# Changing an antibody Fv against a phage head closure protein

The target was a phage head closure protein from Eubacteriales: MWCDTLELGKLEIAVNDNGVEEETITTREVFCNEKSVTTNEYYQSSQNGNEIKIIFEVKQIDYEKEQFVLYENETYKIIRTYKTNSEDIELHCALKEGLA

The starting Fv, with heavy (HC) and light (LC) chains each numbered sequentially: VH: QVQLQESGPGLVKPSQTLSLTCSFSGFSFSNPYLEIGWIRQPSGKGLEWLAYIDADDFKEYNPSLKSRLTISKDTSKNQVSLKITSVTAADTAVYFCARVIYRLFAYWGQGTLVTVSS VL: DIQMTQSTSSLSASVGDRVTITCRASQRIDKYLAWYQQKPGKAVKLLIYYATNLFSGVPSRFSGSGSGTDYTLTISSLQQEDFATYFCQQNYDYPLTFGQGTKLEIK

All structures and shifts in binding were computed, not measured.

1. With HC Arg99Lys and LC Tyr49Asp, the variant was predicted to roughly match the parent sequence as a binder. In CDR-H3, lysine preserved arginine's salt bridge to target Glu23. The framework aspartate lost tyrosine's packing against target Ile13, while new HC contacts with target Asn48 may have compensated. Neither change was kept.

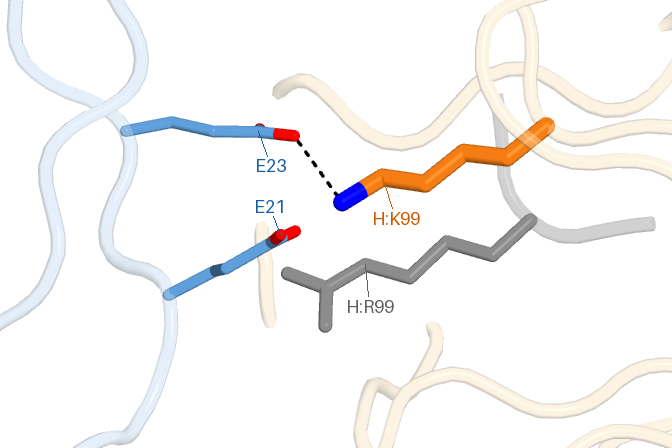
HC Arg99Lys is shown with the old side chain gray, the new one orange, and target Glu21 and Glu23 blue. Only one of the repeated predictions is pictured each time, with dashes for its possible hydrogen bonds; the text follows the consensus of the predictions, so the two can differ.

2. Predicted binding, given HC Pro32Leu and HC Leu104Trp, stayed about level. The CDR-H1 leucine traded packing against target Leu99 for target Glu23 and Ile25, and the CDR-H3 tryptophan lost a glancing contact with target Ile13. The pose shifted, with gains and losses apparently balancing, and the parent sequence stood.

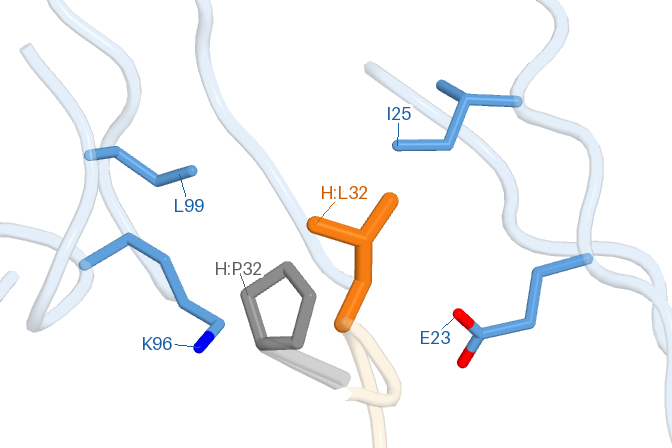
HC Pro32Leu is shown with target Glu23, Ile25, Lys96 and Leu99.

3. The computed effect of HC Arg99Lys and HC Tyr102Asn on binding was favorable. Lysine now paired with target Glu21 as well as Glu23. Nearby in CDR-H3, the smaller asparagine still rested against target Gln67 but gave up tyrosine's hydrogen bonds. Neither change was tested alone, and both were carried forward.

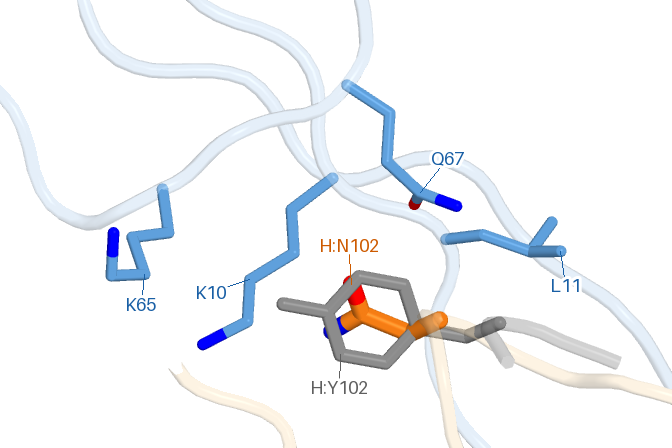
HC Tyr102Asn is shown with target Lys10, Leu11, Lys65 and Gln67.

4. HC Glu35Ile and HC Phe58Gln left the parent sequence the far better predicted binder. The CDR-H1 glutamate had formed a salt bridge with target Lys77, and the CDR-H2 phenylalanine had covered target Asn50, Lys77, Ile79 and Ala94. The discarded variant could not be placed reliably, so blaming the lost charge and ring is only an inference.

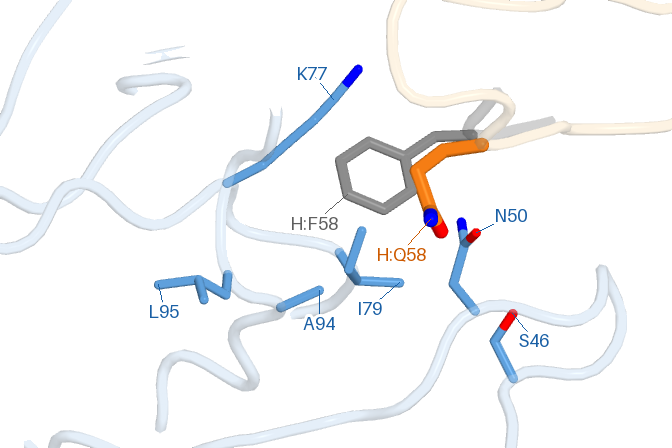
HC Phe58Gln is laid onto the parent's pose beside target Ser46, Asn50, Lys77, Ile79, Ala94 and Leu95.

5. Modelled binding, given LC Tyr49Trp and LC Phe55Arg, rose sharply. In CDR-L2, phenylalanine had lain against target Ile13, whereas arginine packed against target Glu21 and formed a salt bridge with it. The tryptophan made no lasting contact, so the new charge pair seemed the likelier contributor. Both changes entered the parent sequence.

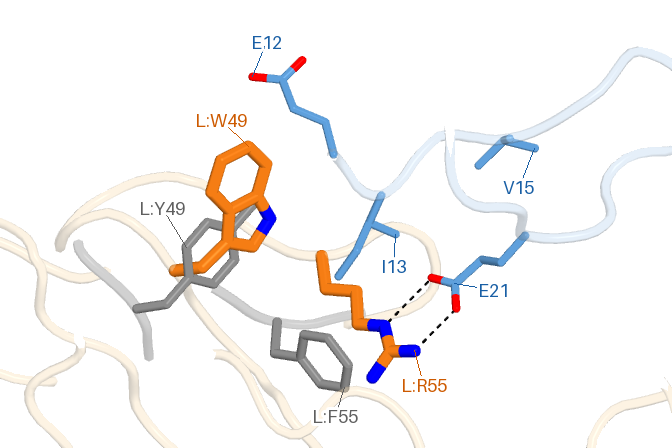
LC Phe55Arg and LC Tyr49Trp are shown with target Glu12, Ile13, Val15 and Glu21.

6. For HC Asp54Trp and HC Lys59Tyr, both in CDR-H2, the predicted effect was strongly unfavorable. The aspartate had paired with target Lys77, while the lysine had no stable partner. Replacing a small acid with a bulky ring plausibly disrupted that site, but no dependable pose emerged to show it. Both changes were dropped.

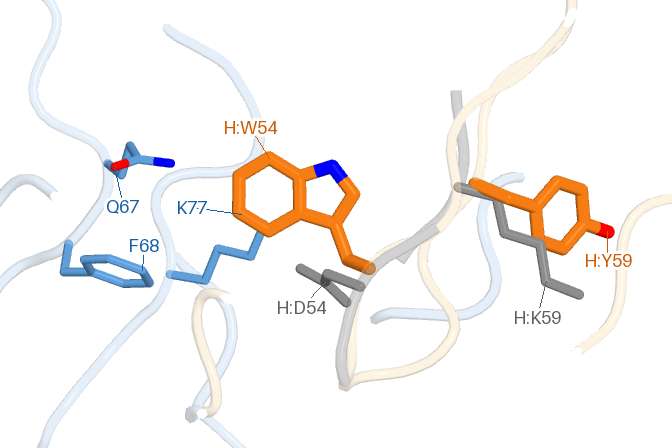
HC Asp54Trp and HC Lys59Tyr are laid onto the parent's pose beside target Gln67, Phe68 and Lys77.

7. Against HC Tyr33Phe and HC Arg103Ser, the parent sequence remained the better predicted binder and was retained. In CDR-H1, phenylalanine kept tyrosine's packing against target Leu11, Ile25, Phe68 and Lys96, and added Leu99. In CDR-H3, the short serine lost arginine's hydrogen bond to the target Lys65 backbone, perhaps the costlier difference.

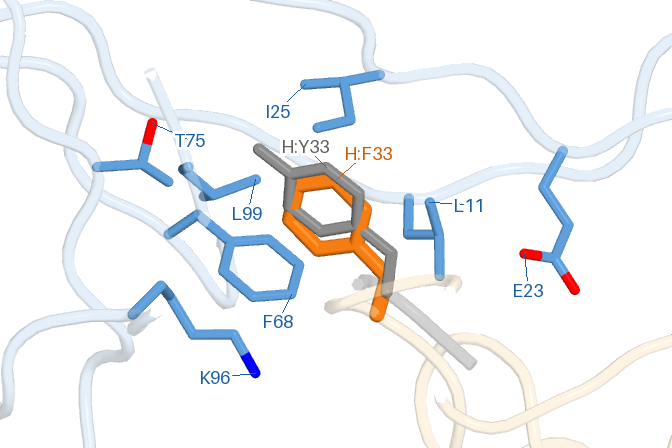
HC Tyr33Phe is shown with target Leu11, Glu23, Ile25, Phe68, Thr75, Lys96 and Leu99.

8. Computed binding, given HC Glu35Asp and HC Ile101Phe, fell steeply. In this parent, the glutamate touched target Leu11 and hydrogen-bonded to target Gln67; the shorter aspartate only grazed target Lys77. The CDR-H3 phenylalanine met the same residues as isoleucine. Lost reach or added bulk could have been responsible, and neither change was kept.

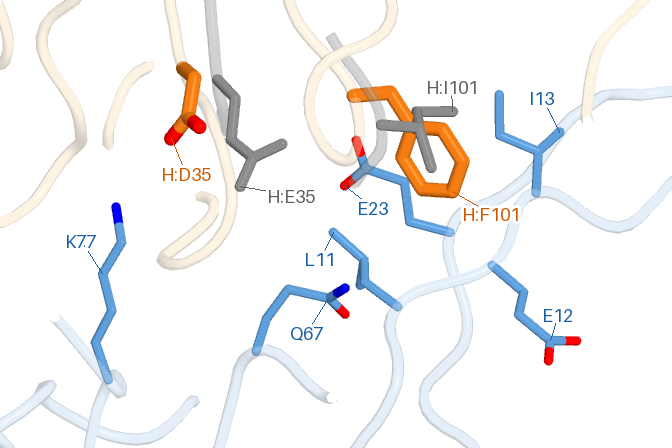
HC Ile101Phe and HC Glu35Asp are shown with target Leu11, Glu12, Ile13, Glu23, Gln67 and Lys77.

9. HC Glu35Thr and HC Arg103Trp had a strongly unfavorable effect on predicted binding. Threonine lost the glutamate's contacts, and tryptophan exchanged the hydrogen bond to the target Lys65 backbone for a faint touch on target Gln67. Both sites seemed to prefer long polar side chains. Despite new salt bridges elsewhere, the variant was set aside.

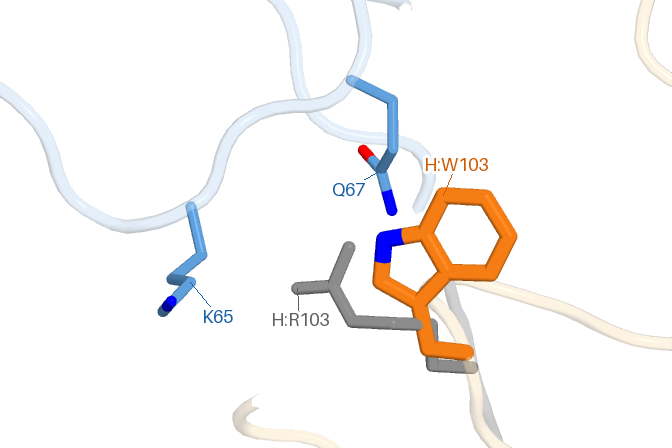
HC Arg103Trp is shown with target Lys65 and Gln67.

10. The reversions HC Lys99Arg and LC Trp49Tyr left the parent sequence ahead in predicted binding. Arginine kept the salt bridge to target Glu23, and tyrosine brushed target Ile13, where tryptophan had made no lasting contact. These local contacts did not explain the decline. Neither reversion was adopted.

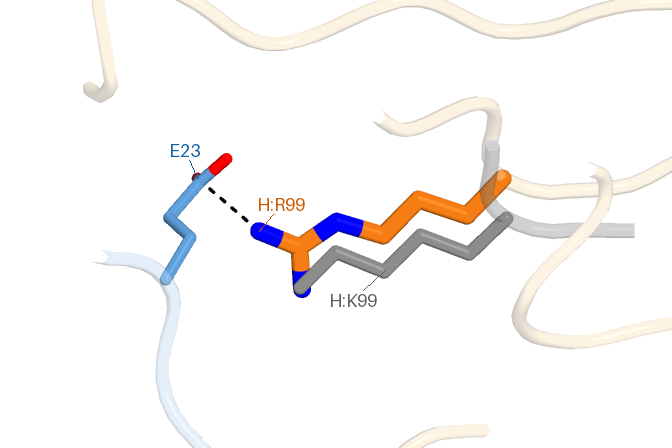
HC Lys99Arg is shown with target Glu23.

11. Predicted binding, given HC Lys99Arg and LC Arg55Phe, dropped sharply. The salt bridge to target Glu23 survived, but phenylalanine lost both the packing and the charge pairing with target Glu21. Since variant 10 shared the HC change and suffered less, LC Arg55 appeared to matter more than LC Trp49. The parent sequence stood.

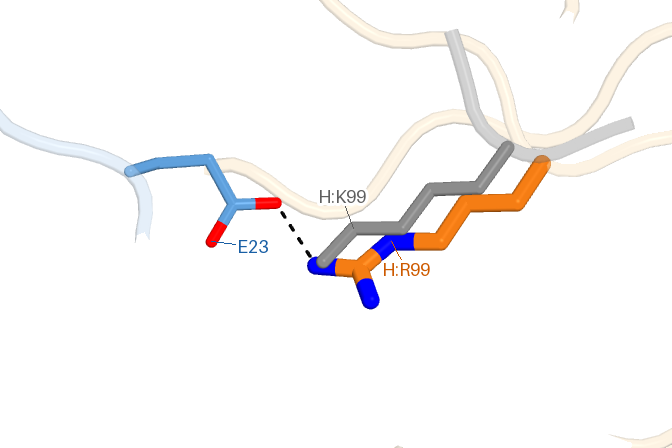
HC Lys99Arg is drawn beside target Glu23.

12. The modelled effect of HC Lys59Gln and HC Arg103Ala on binding was unfavorable. Neither residue at HC position 59 engaged the target steadily, while alanine lost the hydrogen bond to the target Lys65 backbone. This echoed variants 7 and 9, although HC Arg103 was never changed alone. Both changes were discarded.

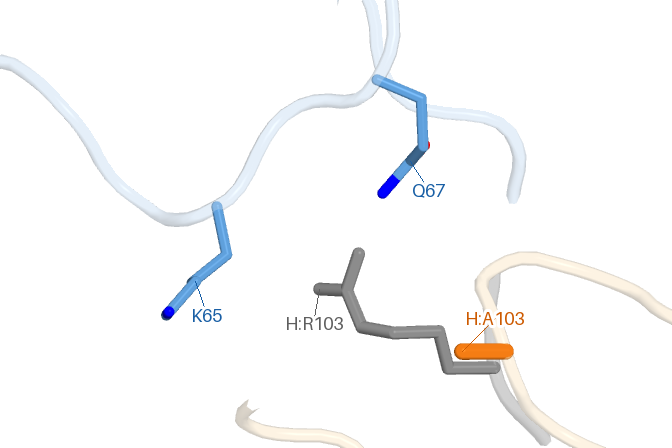
HC Arg103Ala is shown with target Lys65 and Gln67.

13. With HC Val100Ile in CDR-H3 and LC Asn53Lys in CDR-L2, the variant was predicted to outperform the parent sequence. Neither position held a target contact before or after, so any explanation is indirect. Elsewhere, HC Asp54 gained a salt bridge to target Lys96 and HC Asn102 a hydrogen bond to the target Leu11 backbone, but both had also appeared in variant 8. The two changes were carried forward.

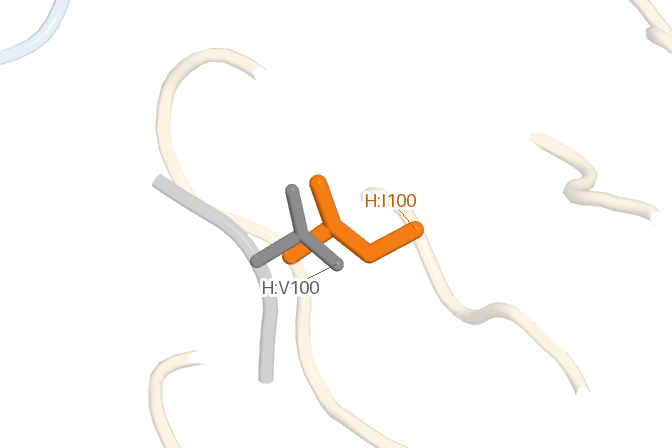
HC Val100Ile is shown with no target residue near enough to draw.

14. Computed binding, given HC Lys99Arg and LC Arg55Phe in the new parent sequence, again fell steeply. Arginine still paired with target Glu23, while phenylalanine gave up target Glu21 and merely skimmed target Ile13. The repeat supported the value of the LC salt bridge, and neither reversion was kept.

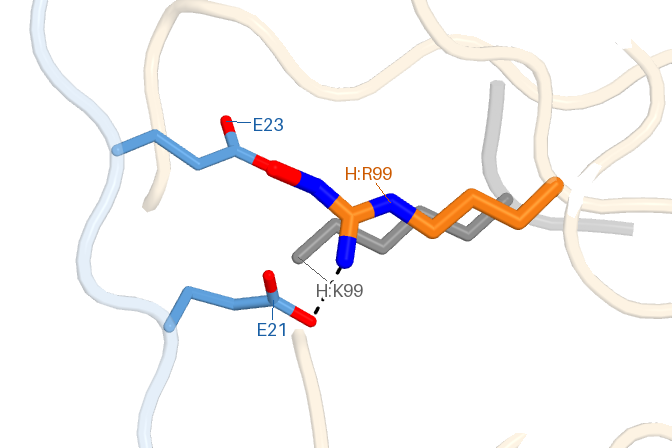
HC Lys99Arg is shown with target Glu21 and Glu23.

15. For HC Lys59Tyr and LC Arg55Lys, the predicted effect was strongly unfavorable. Lysine retained the packing and salt bridge at target Glu21, and tyrosine gained contacts with target Gln47 and Asn48, though HC Asn102 lost its packing against target Leu11. The contacts explained little: arginine's broader charged group may have suited the glutamate better, or the tyrosine may have carried a cost. Both changes were dropped.

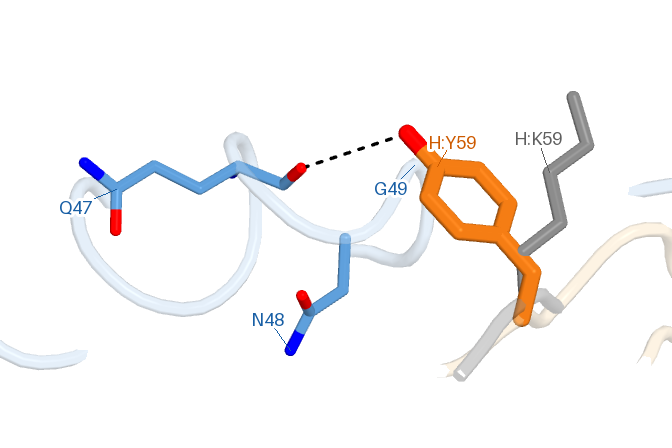
HC Lys59Tyr is shown with target Gln47, Asn48 and Gly49.

Variant 13 was the best design and was predicted to bind far better than the starting Fv. It carried HC Arg99Lys, Val100Ile and Tyr102Asn, together with LC Tyr49Trp, Asn53Lys and Phe55Arg.

Its sequence was: VH: QVQLQESGPGLVKPSQTLSLTCSFSGFSFSNPYLEIGWIRQPSGKGLEWLAYIDADDFKEYNPSLKSRLTISKDTSKNQVSLKITSVTAADTAVYFCAKIINRLFAYWGQGTLVTVSS VL: DIQMTQSTSSLSASVGDRVTITCRASQRIDKYLAWYQQKPGKAVKLLIWYATKLRSGVPSRFSGSGSGTDYTLTISSLQQEDFATYFCQQNYDYPLTFGQGTKLEIK

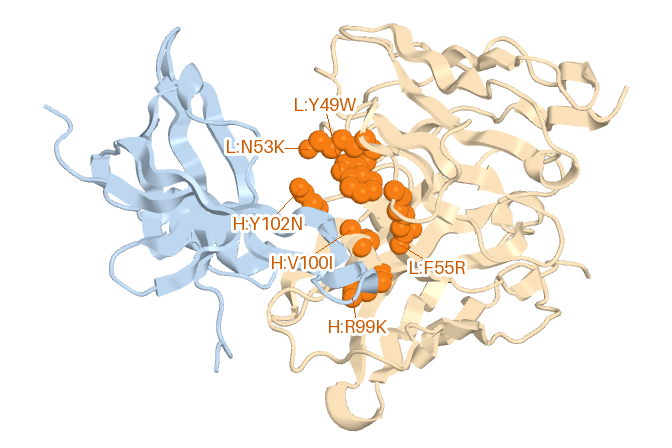
The whole final complex is shown with the target pale blue, the binder pale orange and the changed side chains as orange spheres.

The predictions favored matching charges at two sites. Acidic target Glu21 and Glu23 were best met by LC Arg55 and HC Lys99, and variants that swapped these for the other basic residue fared worse. Basic target Lys77 and Lys96 were met by the acids HC Glu35, Asp54 and Asp56.

Around these pairs, the favored design placed aromatic HC Tyr33 against target Leu11, Ile25 and Phe68, aromatic HC Phe58 against target Ile79, and hydrophobic HC Ile101 and LC Trp49 against target Ile13. Small, polar HC Asn102 and long HC Arg103 supplied hydrogen bonds to the target backbone.

Although paired changes left individual blame uncertain, the predictions argued against shortening HC Glu35, replacing HC Arg103 or LC Arg55, removing the ring at HC position 58, or adding bulky aromatics at HC positions 54 and 59.